# Designing a minibinder against a bacterial thioesterase

This site on a bacterial thioesterase poses a mixed chemical problem. It presents a strand edge with backbone groups available for hydrogen bonding, flanked by hydrophobic side chains, aromatic loop residues and charges of both signs. A 77-residue minibinder has to accommodate them all with one surface.

Target sequence: MARIKLELPANFPFSTELRVRITDVNYGGHMGNDALLGLLHEARVQFLAHYGLSELDIGGVGIIMADSVIVYKSEAFPAETLVIAVAVADFNRCGCDFIYRVTEKTSDREVARAKTGIVFFNYQQRAIQNVPPTFLDLFPPDVVPA

Starting binder: GVEVDVFRDEEDNTVVVIFRADDEAARAMRDLSNEIQAEMQRQPGPTLVFIFAPRRMTLEELEAAFARRGLEMRLEN

Folding the sequences together gives this model.
Amino acid sequence: MARIKLELPANFPFSTELRVRITDVNYGGHMGNDALLGLLHEARVQFLAHYGLSELDIGGVGIIMADSVIVYKSEAFPAETLVIAVAVADFNRCGCDFIYRVTEKTSDREVARAKTGIVFFNYQQRAIQNVPPTFLDLFPPDVVPA
Amino acid sequence: GVEVDVFRDEEDNTVVVIFRADDEAARAMRDLSNEIQAEMQRQPGPTLVFIFAPRRMTLEELEAAFARRGLEMRLEN
Repeated sequence: MARIKLELPANFPFSTELRVRITDVNYGGHMGNDALLGLLHEARVQFLAHYGLSELDIGGVGIIMADSVIVYKSEAFPAETLVIAVAVADFNRCGCDFIYRVTEKTSDREVARAKTGIVFFNYQQRAIQNVPPTFLDLFPPDVVPA
Repeated sequence: GVEVDVFRDEEDNTVVVIFRADDEAARAMRDLSNEIQAEMQRQPGPTLVFIFAPRRMTLEELEAAFARRGLEMRLEN
């Protein structure tokens, strides 16, 4: 028996709207996993850019993806517009999670909840790095135990 | 290769599908996940959860990593 509960933060500091394209749809007539991961990637890039950051340069280091979780609540269909809310949470020494809530704009129907775990990475040195202080200043961890 | 594990929770009507692959198999993993999703989501049915992780991560490590990140996860056969 497997039970997964992805709890959402109380507030999301950012959201963006992304349209489901016909090329995002699998042969079952709805948005596929690969397409959703791509839309989450776009939302993450926009989120970082909103704070003047990029996936390759956060305080001089980049990020790499470690793991992803998608919890579907409903299907998304071509021509629908998704509202993707993004937050950062669950810091550790060298990483954090991006948390996503995906809703359909017109109906406010919840489509999915998602998480991507990331690790800070120096691409020049090819080494994992601590969370940059500039990132912590933007997103202070409220409940990081010592 | 791609390692796939499937777990069912009949009480909560949930199916969890876990894909573990290295970078060399990432394309095959994505293709397989899309096919499984299309097959499963064509029916009114369970809540679907998809997890993607590195090949070397064990199921116990996944449970522990998610617990540290505030994501509650319990895997039972």

Every structure and effect described here is computed, and none has experimental confirmation. Mutations are always in the binder, and each design is compared with the parent sequence, the best one up to that point.

## The pairing strand, first helix and terminal segment

Are Phe50 to Leu, Leu71 to Val and Glu76 to Ser together favourable for binding?

Prediction: Favourable. Leu50 gives up packing on target Asn33 but keeps target Tyr72 and the backbone hydrogen bond to target Ile70. Val71 loosens contact with target Leu6, while Ser76 adds a hydrogen bond to the backbone of target Met1. Their contributions cannot be separated, and all three enter the parent sequence.

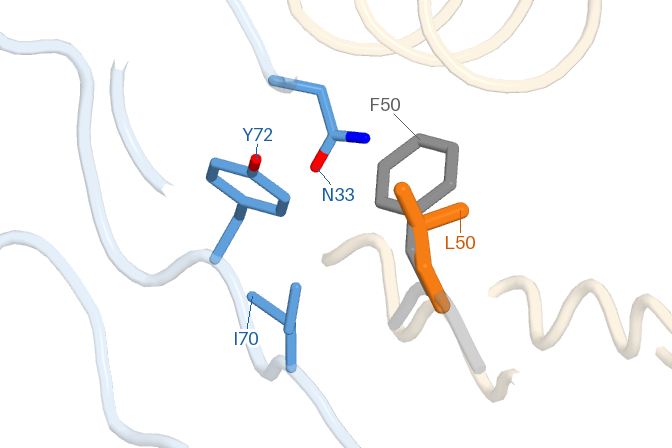
Phe50 to Leu by target Asn33, Ile70 and Tyr72, with the old side chain gray, the new one orange and target residues blue. Throughout, dashed lines are the polar contacts of just the one model drawn; the text goes by what most predictions agree on, which may be fewer bonds.

What is the verdict on Ala38 to Asp, Leu75 to Ser and Ser76 to Gln?

Prediction: Strongly detrimental. Asp38 trades packing on target Asn26 and Tyr27 for a hydrogen bond to target His30. Ser75 leaves target Ala2, and Gln76 loses the bonds to target Met1, so two separate patches probably suffer.

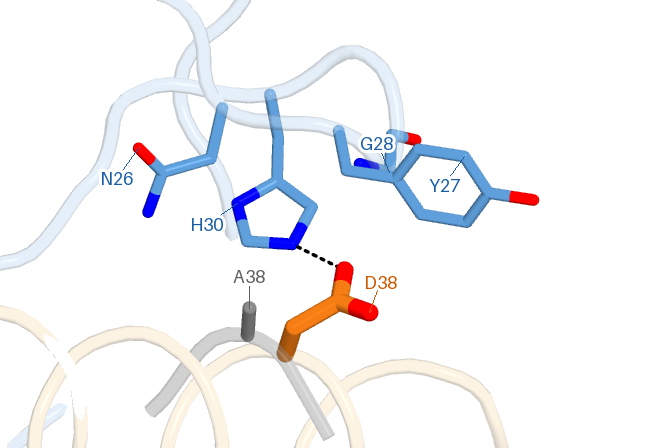
Ala38 to Asp by target Asn26, Tyr27, Gly28 and His30.

Does Gly70 to Leu strengthen, weaken or preserve binding?

Prediction: Weakens it greatly, by this estimate. Gly70 grazes target Lys5, Leu6, Glu7 and Lys115, whereas Leu70 finds no lasting partner and the binder shifts. The loop may need glycine's small size or backbone freedom.

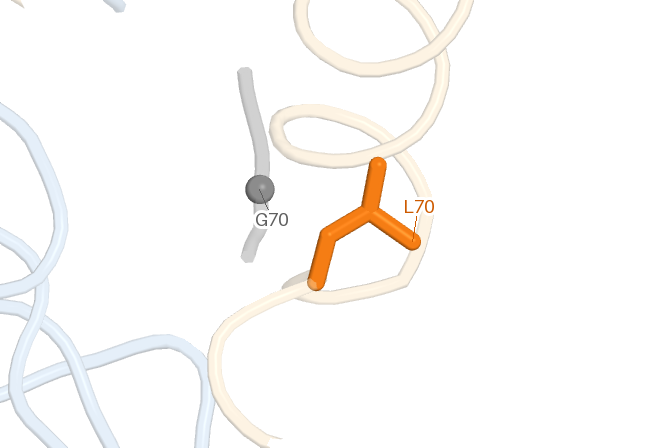
Gly70 to Leu, with the old binder laid onto the new pose and no target residue close enough to draw.

Is the design with Asn34 to Phe and Glu35 to Gly an improvement or a regression?

Prediction: A regression. Phe34 rests on target Asp34 but cannot make asparagine's hydrogen bonds to it. Gly35 loses a faint contact with target Tyr27 and may also destabilise the first helix.

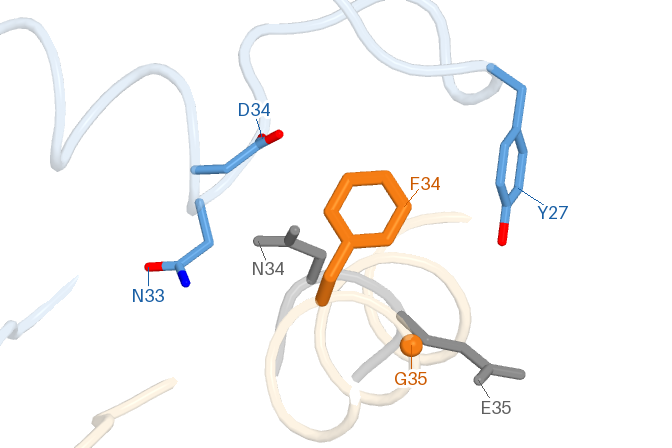
Asn34 to Phe and Glu35 to Gly by target Tyr27, Asn33 and Asp34.

Are Arg30 to Gln and Gly70 to Ala favourable or unfavourable?

Prediction: Very unfavourable. The complex has no reliable modelled arrangement, so new contacts cannot be read. Glutamine cannot replace Arg30's salt bridge to target Asp34, and the loop again loses its glycine; either could matter.

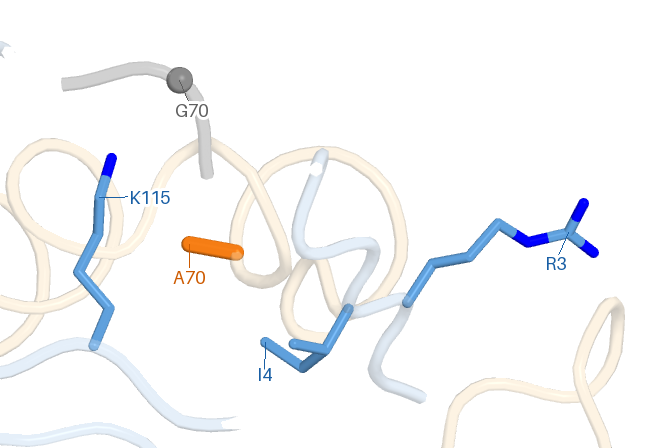
Gly70 to Ala, laid onto the earlier pose, with target Arg3, Ile4 and Lys115.

How do Gln37 to Asn and Met73 to Trp fare?

Prediction: They are strongly detrimental. Gln37 hydrogen-bonds to target Asn26 and the backbone of target Met31 and Asn33. Asn37, one carbon shorter, seems unable to reach that network and bonds to target Tyr72 instead. Trp73 packs on target Ile4 as methionine does, though its bulk may carry a cost.

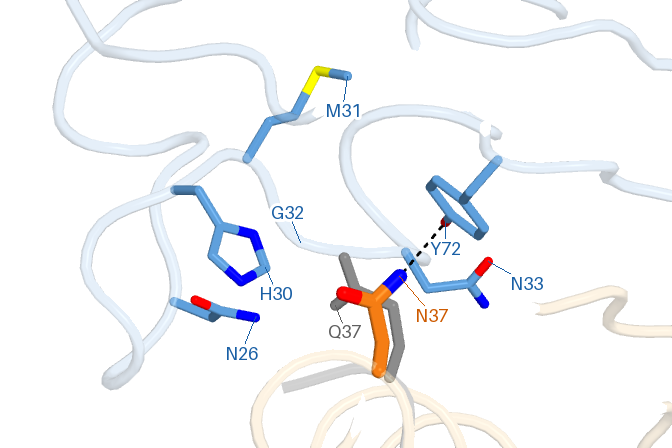
Gln37 to Asn among target Asn26, His30, Met31, Gly32, Asn33 and Tyr72.

## The loop after the first helix and the strands

What is the best estimate for binding with Ile18 to Val and Gln41 to Leu?

Prediction: It strengthens. Position 18 has no steady partner on the target either way. Leu41 lies against target His30 and Tyr72 as glutamine does, and a nonpolar side chain may suit these rings better, though it is not tested alone. Both mutations join the parent sequence.

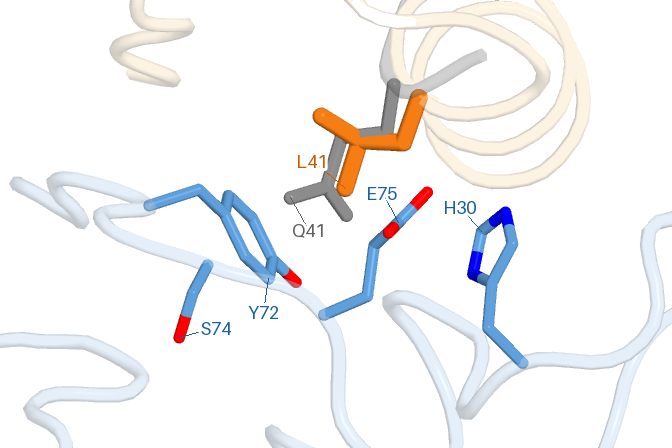
Gln41 to Leu by target His30, Tyr72, Ser74 and Glu75.

Do Asn34 to Gln and Leu50 to Tyr improve on the parent sequence?

Prediction: No, they are a regression. Tyr50 adds a hydrogen bond to target Asn33, but binder Ser33 loses its own bond to that residue. Gln34 loses contact with target Asp34, suggesting that asparagine's length matters as well as its amide.

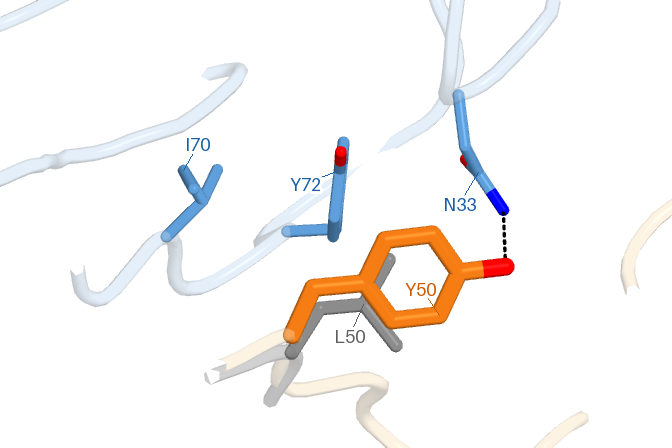
Leu50 to Tyr by target Asn33, Ile70 and Tyr72.

Are Met73 to Glu and Asn77 to Phe favourable for binding?

Prediction: Very unfavourable. Glu73 abandons target Ile4, plausibly because a carboxylate is a poor partner for a hydrocarbon side chain. Phe77 loses a glancing contact with target Met1, and the binder's first strand lets go of target Ala2.

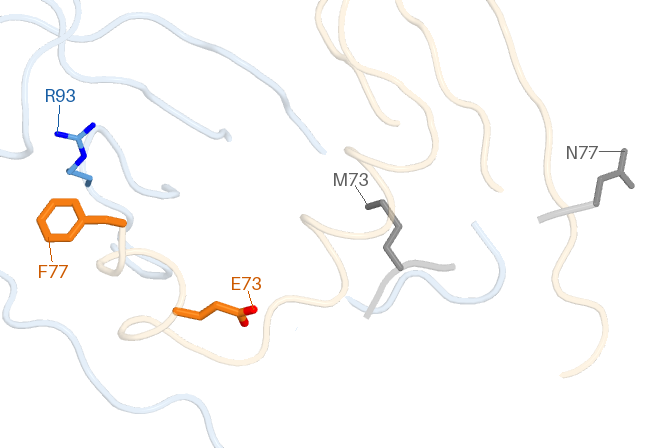
Met73 to Glu and Asn77 to Phe, with the old binder laid onto the new pose and target Arg93 drawn.

## The second helix and its neighbours across the interface

What is the verdict on Phe52 to Gln, Pro54 to Arg and Arg69 to Tyr?

Prediction: Strongly detrimental. Gln52 keeps the backbone bond to target Ser68, and position 54 still only grazes target Ala66. Tyr69 packs broadly and hydrogen-bonds to target Asp97, but forfeits arginine's salt bridges to target Asp67 and Asp97. That lost charge pairing is a plausible cause.

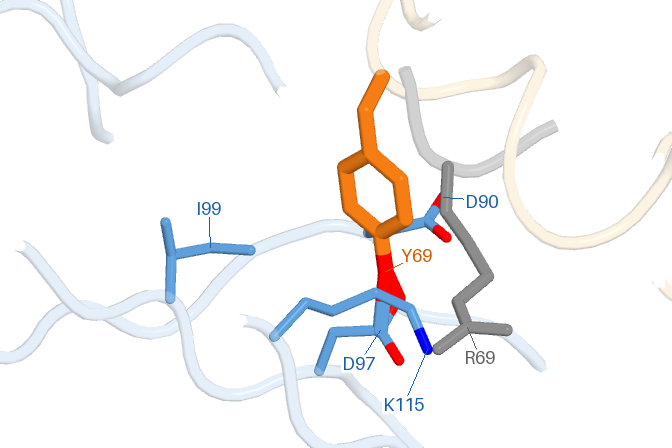
Arg69 to Tyr by target Asp90, Asp97, Ile99 and Lys115, with the old binder laid onto the new pose.

Do Ile51 to Met, Phe66 to Leu and Asn77 to Tyr strengthen or weaken binding?

Prediction: They weaken it greatly, by this estimate. Met51 keeps the packing on target Val69, and Tyr77 loses only a faint contact. The clearest change is at 66, where phenylalanine covers target Asp67, Ser68 and Val69 and leucine scarcely reaches Asp67.

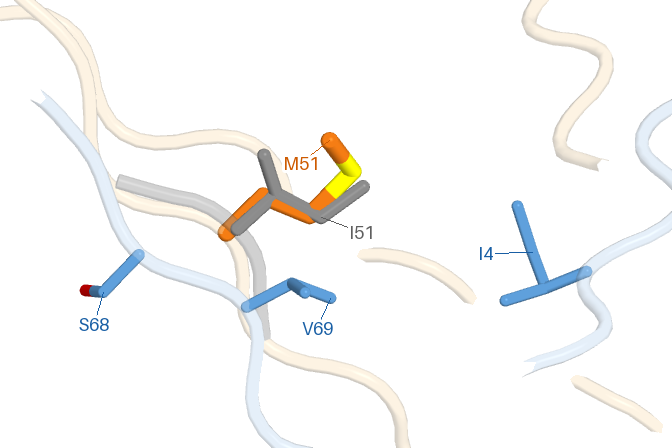
Ile51 to Met by target Ile4, Ser68 and Val69.

Are Ala38 to Gln, Phe66 to Ile and Arg69 to Met an improvement or a regression?

Prediction: A large regression. Gln38 moves from target Asn26 and Tyr27 to His30, and Ile66 loses the ring's contacts. Met69 packs against several target residues but forms no salt bridges. Any of these losses could contribute.

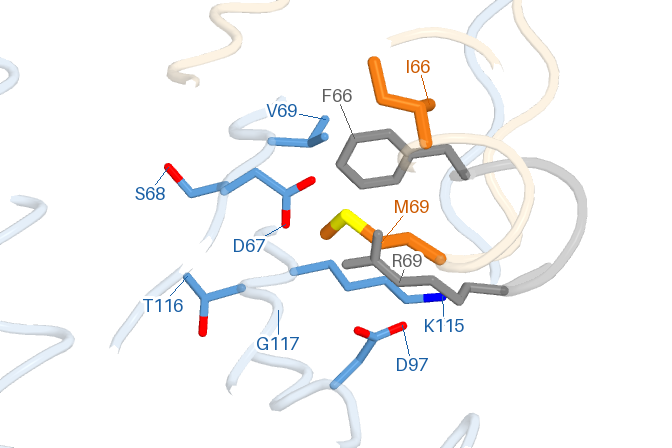
Arg69 to Met and Phe66 to Ile by target Asp67, Ser68, Val69, Asp97, Lys115, Thr116 and Gly117.

Are Ala38 to Leu and Leu41 to Thr favourable or unfavourable?

Prediction: Unfavourable. Leu38 keeps target Asn26 but loses Tyr27. Thr41 hydrogen-bonds to target His30 and touches Glu75, yet leaves Tyr72. The new bond apparently does not repay the lost packing on two tyrosines.

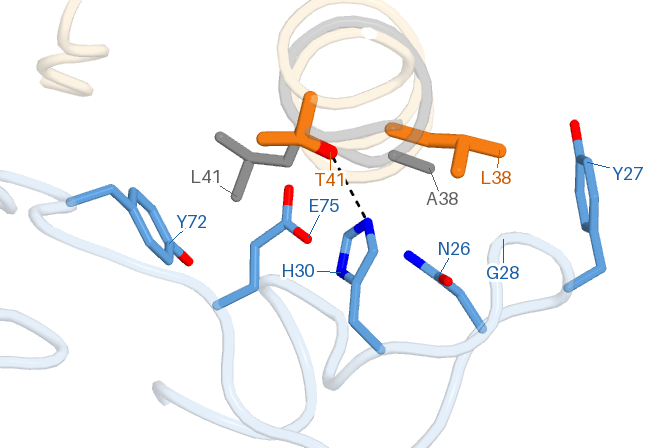
Leu41 to Thr and Ala38 to Leu by target Asn26, Tyr27, Gly28, His30, Tyr72 and Glu75.

How do Glu11 to Asp and Glu72 to Trp fare?

Prediction: They are strongly detrimental. Position 11 has no steady contact before or after. Glu72 forms a salt bridge to target Arg3 and a backbone bond to target Lys5, and Trp72 keeps neither. This basic stretch probably prefers an acidic partner.

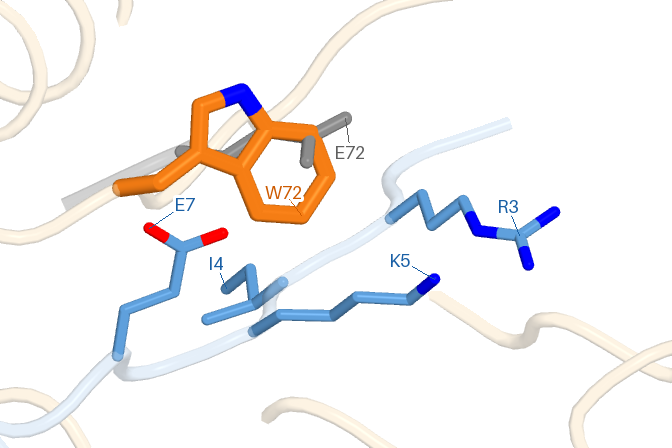
Glu72 to Trp by target Arg3, Ile4, Lys5 and Glu7, with the old binder laid onto the new pose.

Does Ala65 to Asp strengthen, weaken or preserve binding?

Prediction: Strengthens, by this estimate. Ala65 has no steady contact, and Asp65 sits near target Asp67, where like charges should repel. These local contacts do not explain the gain. Elsewhere, binder Glu11 gains a salt bridge to target Arg3 and binder Leu41 packs on target Glu75. Asp65 enters the parent sequence.

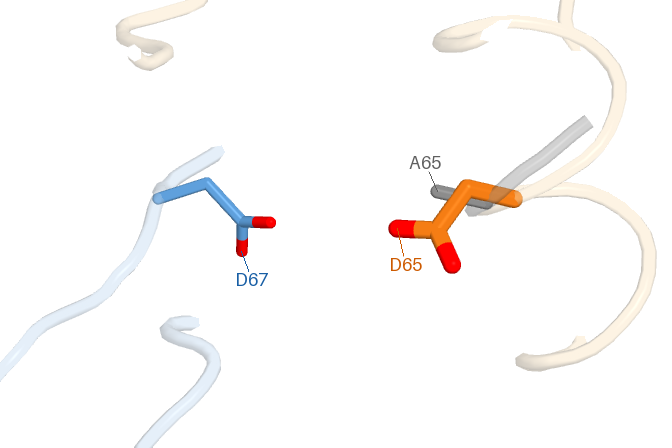
Ala65 to Asp by target Asp67.

## The pairing strand and flanking helices

Is the design with Arg42 to Tyr and Val49 to Tyr an improvement?

Prediction: No, a regression. Position 42 still just brushes target Glu75. Tyr49 retains packing on target Ile4 and Val71 and bonds to Ile4's backbone, but binder Asp9, Glu11 and Asp12 all lose their salt bridges to target Arg3. The larger ring may disturb the target's N-terminal segment.

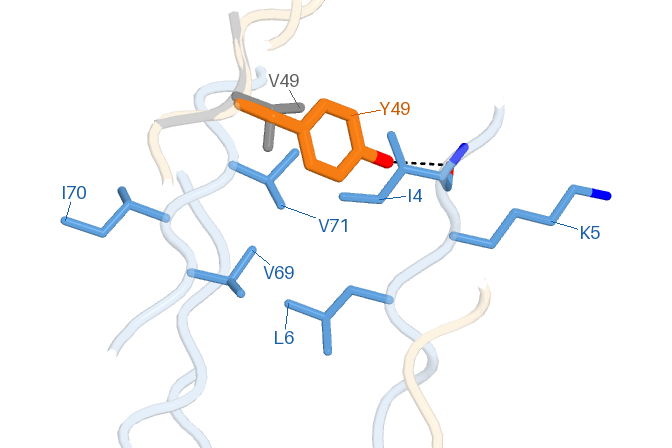
Val49 to Tyr by target Ile4, Lys5, Leu6, Val69, Ile70 and Val71.

Are Ala38 to Ser and Thr47 to Asp favourable for binding?

Prediction: Very unfavourable. Ser38 loses target Tyr27 and barely reaches Asn26, while binder Gln37 loses its bond to that asparagine. Asp47 remains marginal to target Tyr72, but puts a charge in the pairing strand, where aspartate is generally a poor fit.

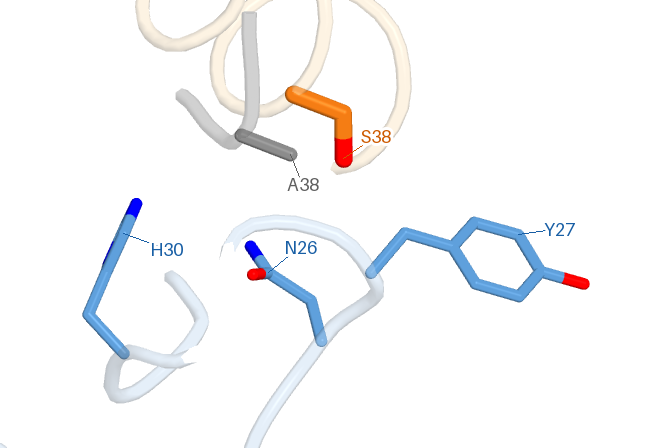
Ala38 to Ser by target Asn26, Tyr27 and His30.

What is the verdict on Val49 to Thr and Arg74 to Leu?

Prediction: Detrimental. Thr49 keeps valine's contacts with target Ile4 and Val71, and Leu74 keeps the backbone bond to target Arg3 while adding packing. Placing a hydroxyl between hydrophobic residues may be costly, and binder Gln37 also loses its bonds to target Asn26 and Met31.

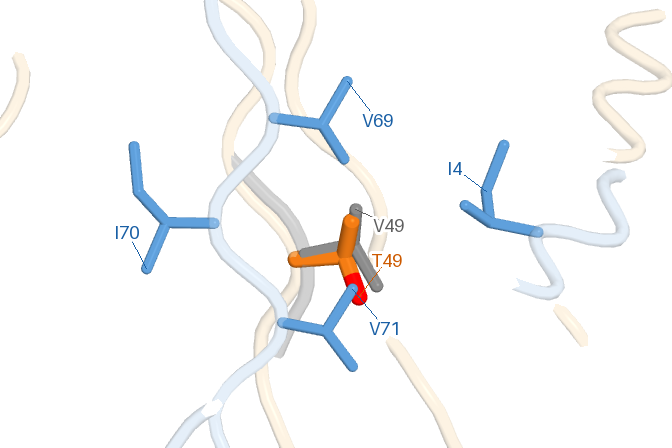
Val49 to Thr by target Ile4, Val69, Ile70 and Val71.

What is the best estimate for binding with Arg30 to Gly and Phe66 to Tyr?

Prediction: It weakens. Arg30 now only grazes target Asp34, so glycine removes little contact but may loosen the helix. Tyr66 stays on target Val69 and exchanges packing on target Asp67 for a hydrogen bond, with no net benefit to this design.

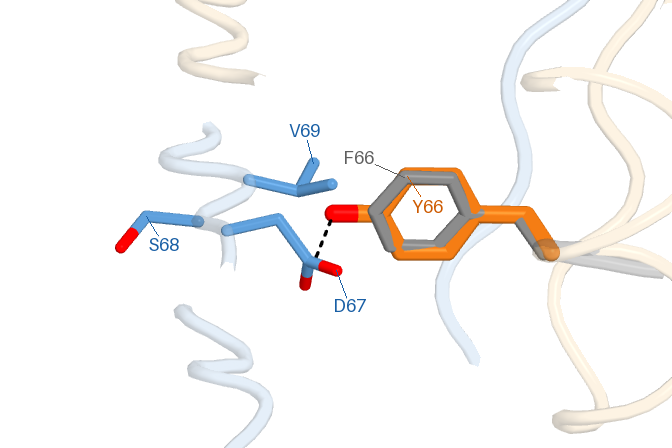
Phe66 to Tyr by target Asp67, Ser68 and Val69.

## The whole interface

The best design carries Ile18 to Val, Gln41 to Leu, Phe50 to Leu, Ala65 to Asp, Leu71 to Val and Glu76 to Ser. It is predicted to bind far better than the starting binder, with a confidently modelled interface.

Final binder: GVEVDVFRDEEDNTVVVVFRADDEAARAMRDLSNEIQAEMLRQPGPTLVLIFAPRRMTLEELEADFARRGVEMRLSN

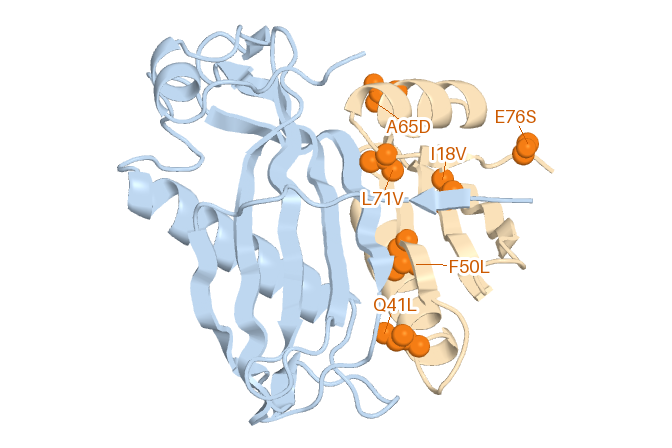
The final complex, with the target pale blue, the binder pale orange and side chains that differ from the start as orange spheres.

The predictions favour a binder that pairs backbones in two places. Binder Leu48, Leu50 and Phe52 bond to target Tyr72, Ile70 and Ser68, while binder Arg8, Glu72, Arg74 and Ser76 hold the target's N-terminal segment. Between them, nonpolar binder Val49, Ile51, Phe66 and Met73 cover target Ile4, Val69 and Val71.

Around this core, they favour binder Arg69 against target Asp67 and Asp97, and acids at binder positions 9, 11, 12 and 72 near target Arg3. Along the first helix and its loop, the binder's preferred residues are Asn34 and Gln37 for hydrogen bonding, small nonpolar Ala38 against target Tyr27, and Leu41 against target His30 and Tyr72. Binder Asp65 is also favoured, for unclear reasons.

The predictions argue against replacing binder Gly70, adding polarity to the hydrophobic core, and trading salt bridges or aromatic packing for a lone hydrogen bond. Only Gly70 to Leu and Ala65 to Asp are tested alone, so the other preferences are inferences from combined mutations.